The target is major sperm protein from the nematode Pristionchus, possibly a single domain of it: MSVAADPATCDIPVAGGTSTHALINSCPKRVAFKVRTSNNKYYRIKPVFGFIESGHSSNLEVTRLPGGPDKADRLHVVYVEVSPDVKVAEKALQGSATKQFIVPLGGPGQPGSDPDLSAVTPV

The starting design is a 116-residue nanobody, numbered sequentially along its chain: EVKLVESGGGLVQPGGSLRLSCAASGSLSSLDVVGWYRQTPGKQRDLVADIFGEDYTDYGDSVKGRFTISRDNTKNTVYLQMNSLKPEDTAVYYCYGVDRRLKTYWGQGTQVTVSS

Predicted starting complex, target first:
Amino acid sequence: MSVAADPATCDIPVAGGTSTHALINSCPKRVAFKVRTSNNKYYRIKPVFGFIESGHSSNLEVTRLPGGPDKADRLHVVYVEVSPDVKVAEKALQGSATKQFIVPLGGPGQPGSDPDLSAVTPV
Amino acid sequence: EVKLVESGGGLVQPGGSLRLSCAASGSLSSLDVVGWYRQTPGKQRDLVADIFGEDYTDYGDSVKGRFTISRDNTKNTVYLQMNSLKPEDTAVYYCYGVDRRLKTYWGQGTQVTVSS
């Protein structure tokens, strides 16, 4: 059981733009999540933290500012199952029992050619 | 494969400073995430600070404004500058890394003790 992004990749041109992705929670419990980018100069993420109820999804907006190099970047999604009484996602994500996955941002990497881009947490 | 070795721990008075170093045996630039967790007995490891990609830094709430993470890829080293230390900062500090295939690496830990 895991969290996954749909679309699983993000390709916004250097000229800028916005892409929307559903973060889908297929875990049996509510999750807290955090999203960040390998290129903080040219990408903005909304929201950075949040919760997703079991069997539900949350929209993630990725905005690219114009400029910068046309290179492969990555979103890092970290999540953890939480009990119903957890109120602050950021605090729940400070422990080491989290799971993670990558959403590719542009560049030559394609889905299916890089197994580390799977929605399932690797070993 | 990457091996992480921490150094710089020790005993320090409240209000003091320490700098931790984490030497990587492989190329540090191969790690997407580099950072530090800390653990007190009986508790899980908690995030202190990490860097994702080029410059995306995160800090644990209790250390914001006092600790600074940095890395030097030419020296294959991650640093944690710890200022204004408090007794509650006493813990084992672990270096932590994640490569692009999402394999995780942990160091063996270095003890930091803050006592009056």

Its CDR2 lies against the target's strands and an adjoining loop, with F52 and Y56 packing around target R36 and T37. Binder D32, D50 and D58 form salt bridges with target R74, R36 and K34. CDR3 reaches target R74, Q100, I102 and D116, while the framework rests near target Q94 and S96.

All structures here are predictions, and every verdict on binding is computed from their interfaces rather than measured. Each candidate is compared with the parent, the best design up to that point.

## Candidate 1

Q: What do Y56→Q, V98→S and D99→T do together?

A: The candidate is more likely to bind, by the model, and becomes the parent. In CDR2, Y56 packed on target R36, T37 and N40; Q56 instead hydrogen-bonds to N40 and, through backbone, to R36. In CDR3, S98 and the unchanged Y96 gain hydrogen bonds to target Q100, while T99 makes no lasting contact. The polar pairings may outweigh binder D58's lost salt bridge to R36, but no single edit can be credited.

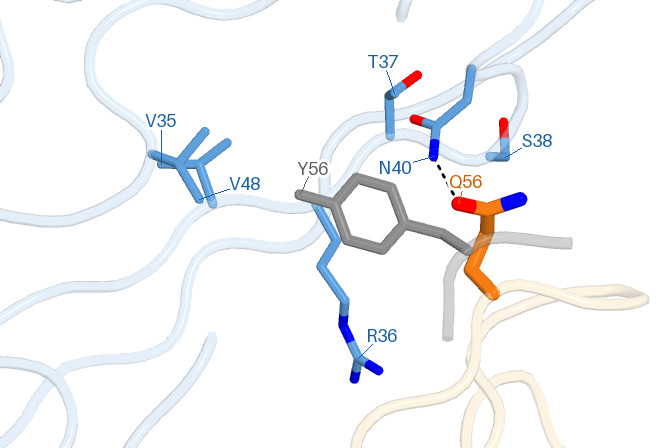
Y56→Q near target R36, T37 and N40, with the old side chain gray, the new one orange and target residues blue. Each close-up shows one of several predicted models, with close polar atoms joined by dashes; the text counts only contacts that most of the models share.

## Candidate 2

Q: How does R100→K with T104→Y fare?

A: These CDR3 edits are predicted to diminish binding sharply, so the parent stays. Like the arginine, K100 packs on target R74 despite their shared charge. Y104 packs on target Q100, which threonine only grazed, and binder S98 loses its hydrogen bond there. These modest shifts hardly explain so large a drop.

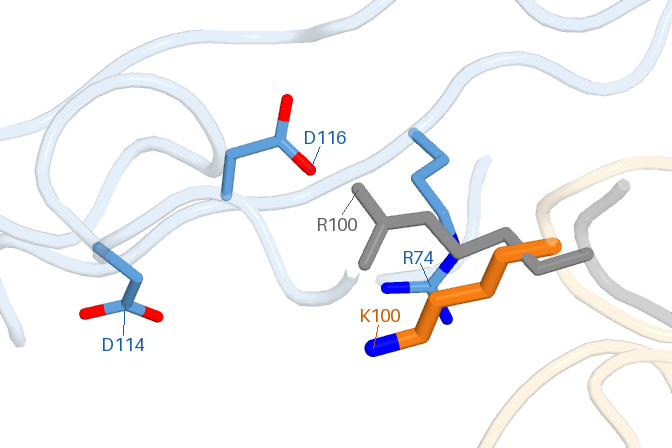
R100→K near target R74, D114 and D116.

## Candidate 3

Q: What about R100→N alone?

A: By the model, this candidate is far less likely to bind and is dropped. No reliable pose emerges. Asparagine removes the like-charge pairing with target R74, so the arginine's reach or hydrogen bonding probably matters more than that repulsion.

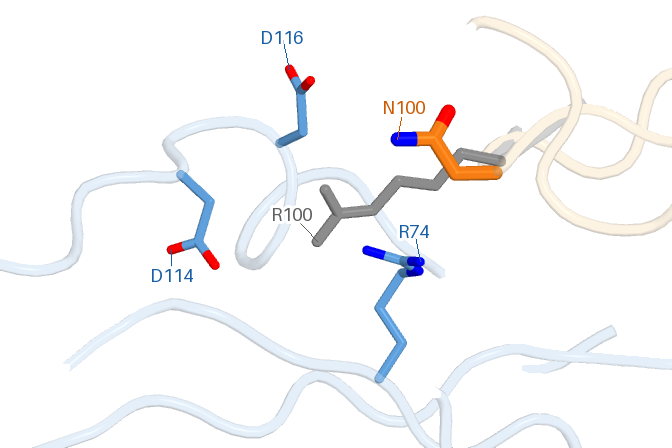
R100→N near target R74, D114 and D116.

## Candidate 4

Q: What follows from D58→E in CDR2?

A: Predicted binding is about the same, and the parent is kept. Aspartate paired with target K34; the longer glutamate packs on K34 and forms salt bridges with both it and R36. Binder S98 loses its hydrogen bond to target Q100, which may offset the gain.

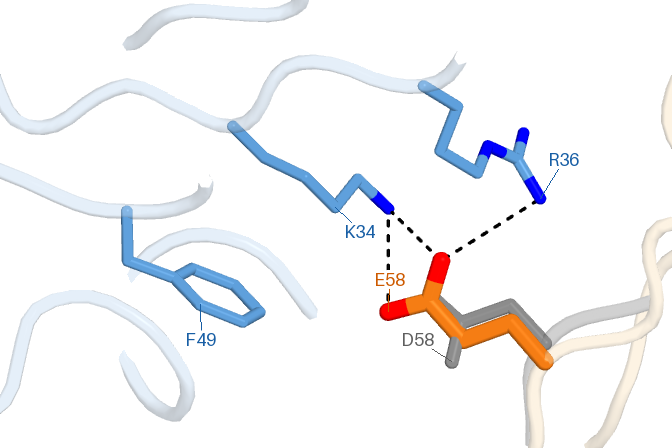
D58→E near target K34 and R36.

## Candidate 5

Q: What does F52→L do in CDR2?

A: It is predicted to boost binding and is carried forward. Leucine keeps the ring's packing on target R36, T37, S38 and H76 but gives up R74. Binder D32 now packs on R74 and hydrogen-bonds to H76, perhaps because the smaller neighbour leaves it room. Framework Q44 gains a hydrogen bond to the backbone of target A97, while binder Y96 and S98 lose theirs to target Q100.

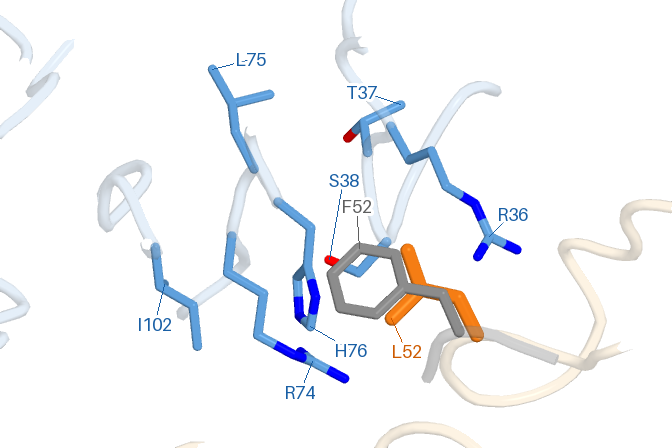
F52→L among target R36, T37, S38, R74 and H76.

## Candidate 6

Q: What comes of R100→D with Y105→S?

A: The model finds this candidate much less likely to bind, and the parent stands. An acid might seem a natural partner for target R74, but the short D100 only brushes it and target I102. Binder position 105 has no stable contact either way, so lost packing at 100 is the likelier cause.

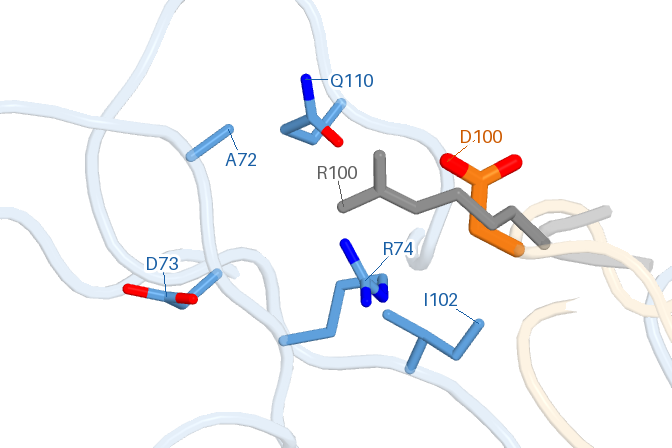
R100→D near target D73, R74 and I102.

## Candidate 7

Q: How do V33→Y and L102→N change things?

A: Together they are predicted to boost binding, giving a new parent with a shifted pose. In CDR1, valine scarcely reached target H76, whereas Y33 packs on H76 and Q100. In CDR3, leucine packed on target Q100, I102 and L117; N102 packs on F101 and I102 and hydrogen-bonds to I102's backbone, a natural use of an amide beside a strand. Binder L52 regains target R74, and binder R100 now packs on target P104 and hydrogen-bonds to the backbone of D73 and G106.

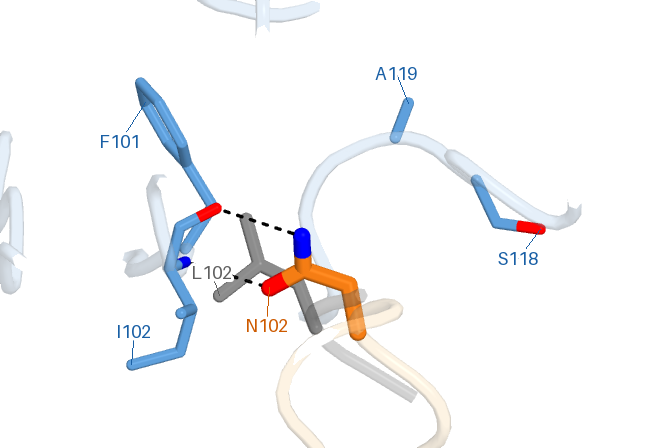
L102→N near target F101 and I102, with the old binder laid onto the new pose.

## Candidate 8

Q: What happens with Y33→S, G53→E and R100→Q?

A: A steep fall in binding is predicted, with no dependable pose, and the edits are discarded. Serine removes the ring lying on target H76 and Q100, glutamate adds bulk near target S38 and R74, and glutamine is shorter than the arginine that reached the target's backbone. Any of these could be responsible.

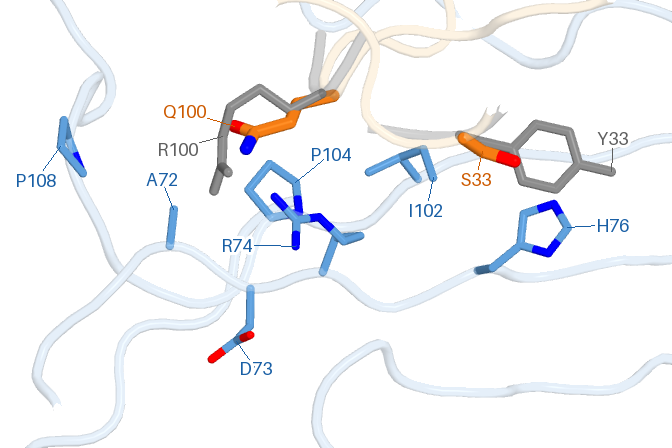
R100→Q and Y33→S near target D73, R74, H76 and P104, with the variant laid onto the parent's pose.

## Candidate 9

Q: And D50→A with D58→W?

A: This candidate is far less likely to bind, by the model, which cannot place it with confidence. The parent's CDR2 aspartates, which are retained, pair with target R36 and K34. Removing both plausibly leaves that basic patch without partners, though tryptophan's bulk may also interfere.

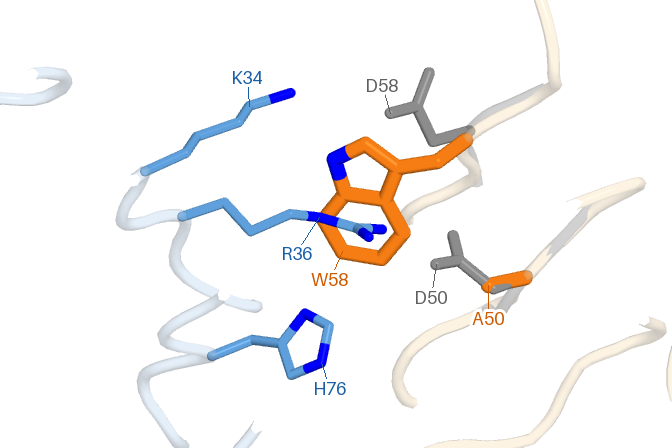
D58→W and D50→A near target K34 and R36, with the variant laid onto the parent's pose.

## Candidate 10

Q: What is the effect of R100→M with T104→S?

A: The pair is predicted to diminish binding greatly and is set aside. M100 packs on target R74, I102 and P104, but cannot make arginine's hydrogen bonds to the backbone of D73 and G106. Binder N102 also loses its packing on target I102, while binder 104 stays out of steady contact. Length without a polar tip appears insufficient at 100.

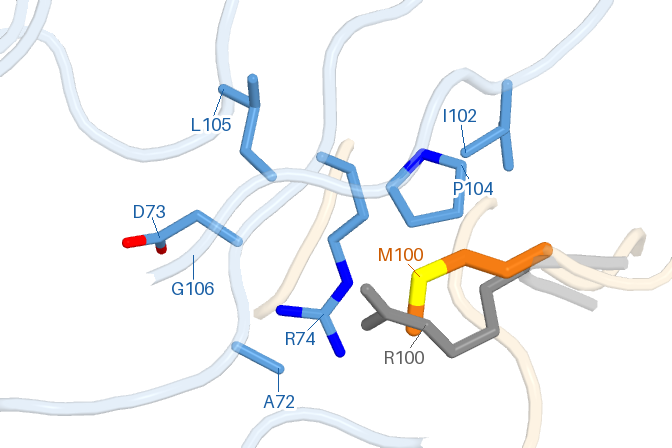
R100→M near target D73, R74, P104 and G106.

## Candidate 11

Q: How does T99→D combine with R100→M?

A: The model rates this candidate much less likely to bind and offers no trustworthy pose, so the parent remains. Binder T99 only skimmed target I102. Losing arginine's hydrogen bonds is a plausible cause, though the added acid may contribute.

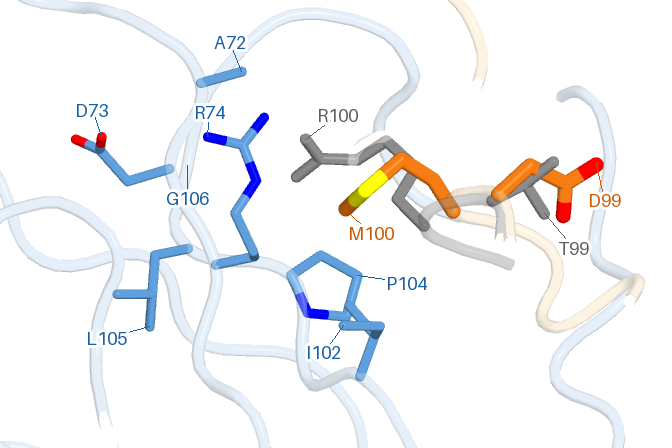
R100→M and T99→D near target D73, R74 and I102, with the variant laid onto the parent's pose.

## Candidate 12

Q: What does L52→I do?

A: It is predicted to diminish binding sharply, and leucine stays. Isoleucine still packs on target R36, S38, R74 and H76 but misses T37, and binder Q56 loses its backbone hydrogen bond to R36. Branching closer to the backbone may fit this spot poorly, although the contact changes are small for such a loss.

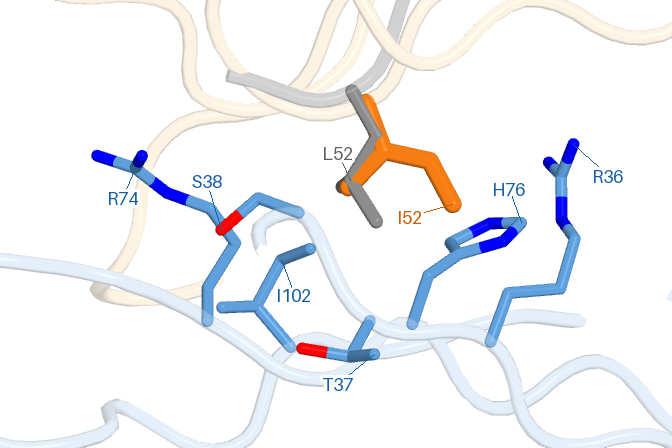
L52→I among target R36, T37, S38, R74 and H76.

## Candidate 13

Q: What results from Q56→Y with R100→Y?

A: By the model, the candidate is far less likely to bind, and neither edit is kept. The pose shifts. Y56 packs from target R36 to N40 and still hydrogen-bonds to N40, but loses the backbone bond to R36. Y100 packs on target R74, P104 and S113 without arginine's backbone hydrogen bonds. Aromatic packing does not seem to replace those polar links.

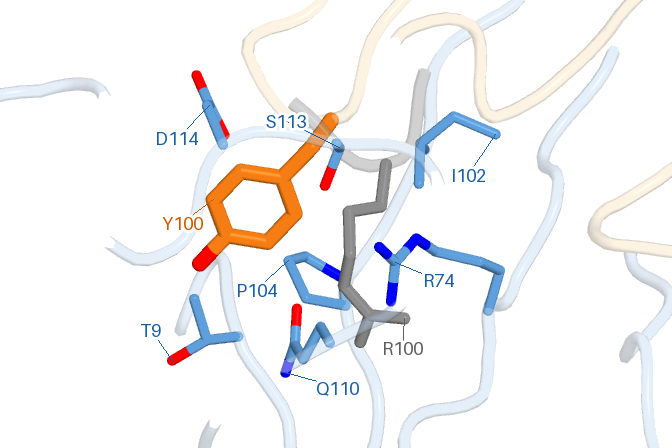
R100→Y near target R74, P104 and S113.

## Candidate 14

Q: What if N102→L restores the starting residue?

A: Predicted binding drops steeply, no credible pose remains, and asparagine is retained. Leucine's side chain cannot hydrogen-bond to the backbone of target I102. This lone edit shows that N102 matters in the present parent, probably through that bond.

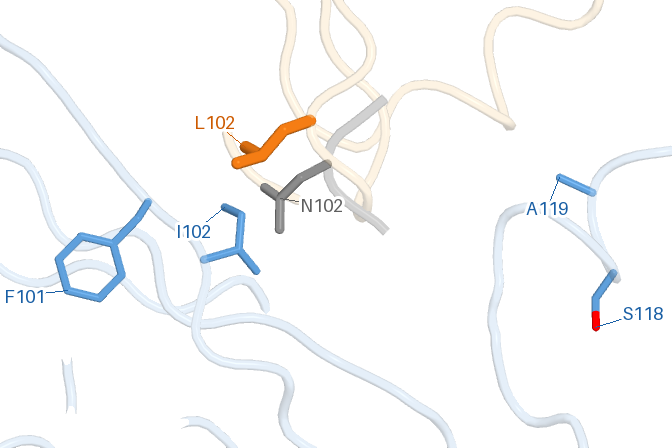
N102→L near target F101 and I102.

## Candidate 15

Q: How do Y33→V, T99→D and R100→Q fare?

A: They are predicted to diminish binding greatly, leaving the parent in place. In a shifted pose, V33 packs on target H76 but not Q100, and neither binder D99 nor binder Q100 holds a contact. Framework Y37 also loses its hydrogen bond to target Q100. The damage is too widespread to assign to one edit.

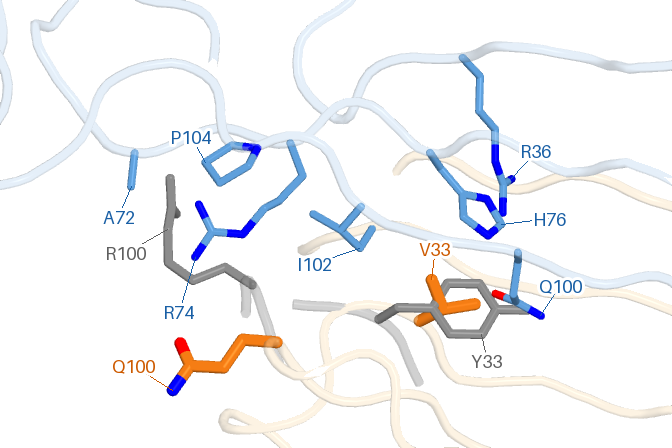
R100→Q and Y33→V near target R74, H76, Q100 and P104.

## Candidate 16

Q: What do Y96→Q and S98→L do in CDR3?

A: The candidate is more likely to bind, by the model, and becomes the parent. Q96 hydrogen-bonds to target Q100, where tyrosine packed. Serine hardly reached target I102, whereas L98 packs along Q100, F101 and I102, plausibly covering the strand's greasy surface better. Binder Q56 loses its backbone hydrogen bond to target R36, so that bond appears dispensable. The two edits share the credit.

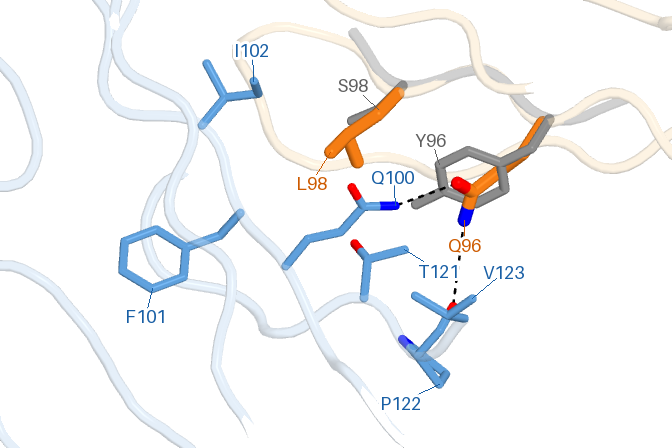
S98→L and Y96→Q near target Q100, F101 and I102.

## Candidate 17

Q: What happens with D32→E and T99→F?

A: The model makes this candidate much less likely to bind, so the parent is unchanged. In CDR1, E32 still packs on target R74 but loses aspartate's salt bridge to it and the packing on I102. F99 finds no lasting contact. The shorter acid may be better placed, though phenylalanine could also disturb CDR3.

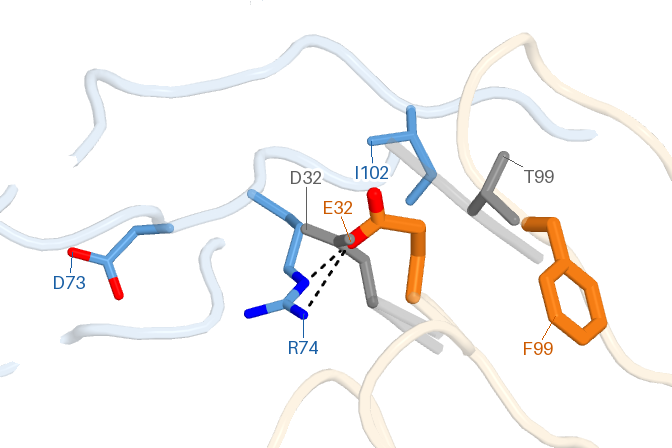
D32→E and T99→F near target D73, R74 and I102.

## The best design

Candidate 16 is the best overall, with a confidently modelled interface, and is predicted to be far more likely to bind than the start. It carries V33→Y, F52→L, Y56→Q, Y96→Q, V98→L, D99→T and L102→N.

Its sequence is: EVKLVESGGGLVQPGGSLRLSCAASGSLSSLDYVGWYRQTPGKQRDLVADILGEDQTDYGDSVKGRFTISRDNTKNTVYLQMNSLKPEDTAVYYCQGLTRRNKTYWGQGTQVTVSS

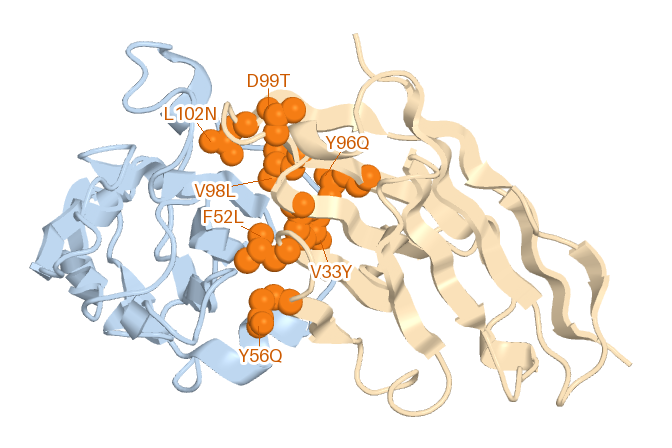
The final complex, with the target pale blue, the binder pale orange and side chains that differ from the start as orange spheres.

## What this target wants

The predictions favor acids facing the target's basic residues: binder D32 at R74, D50 at R36, and aspartate or glutamate at 58 for K34. Between these, they prefer leucine at binder 52 to phenylalanine or isoleucine.

Along the target strand from Q100 to I102, they favor packing mixed with hydrogen bonds, from binder Y33, Q96, L98 and especially N102. Binder Q56 bonds to target N40, and binder R101 pairs with target D114. Of these residues, only N102 was tested alone.

They also favor arginine at binder 100, reaching the backbone of target D73 despite the like charge of R74. Every candidate replacing it fared far worse, although most carried other edits too. The predictions argue against replacing that arginine, removing both CDR2 acids, or trading hydrogen bonds to the target's backbone for packing at binder 100 and 102.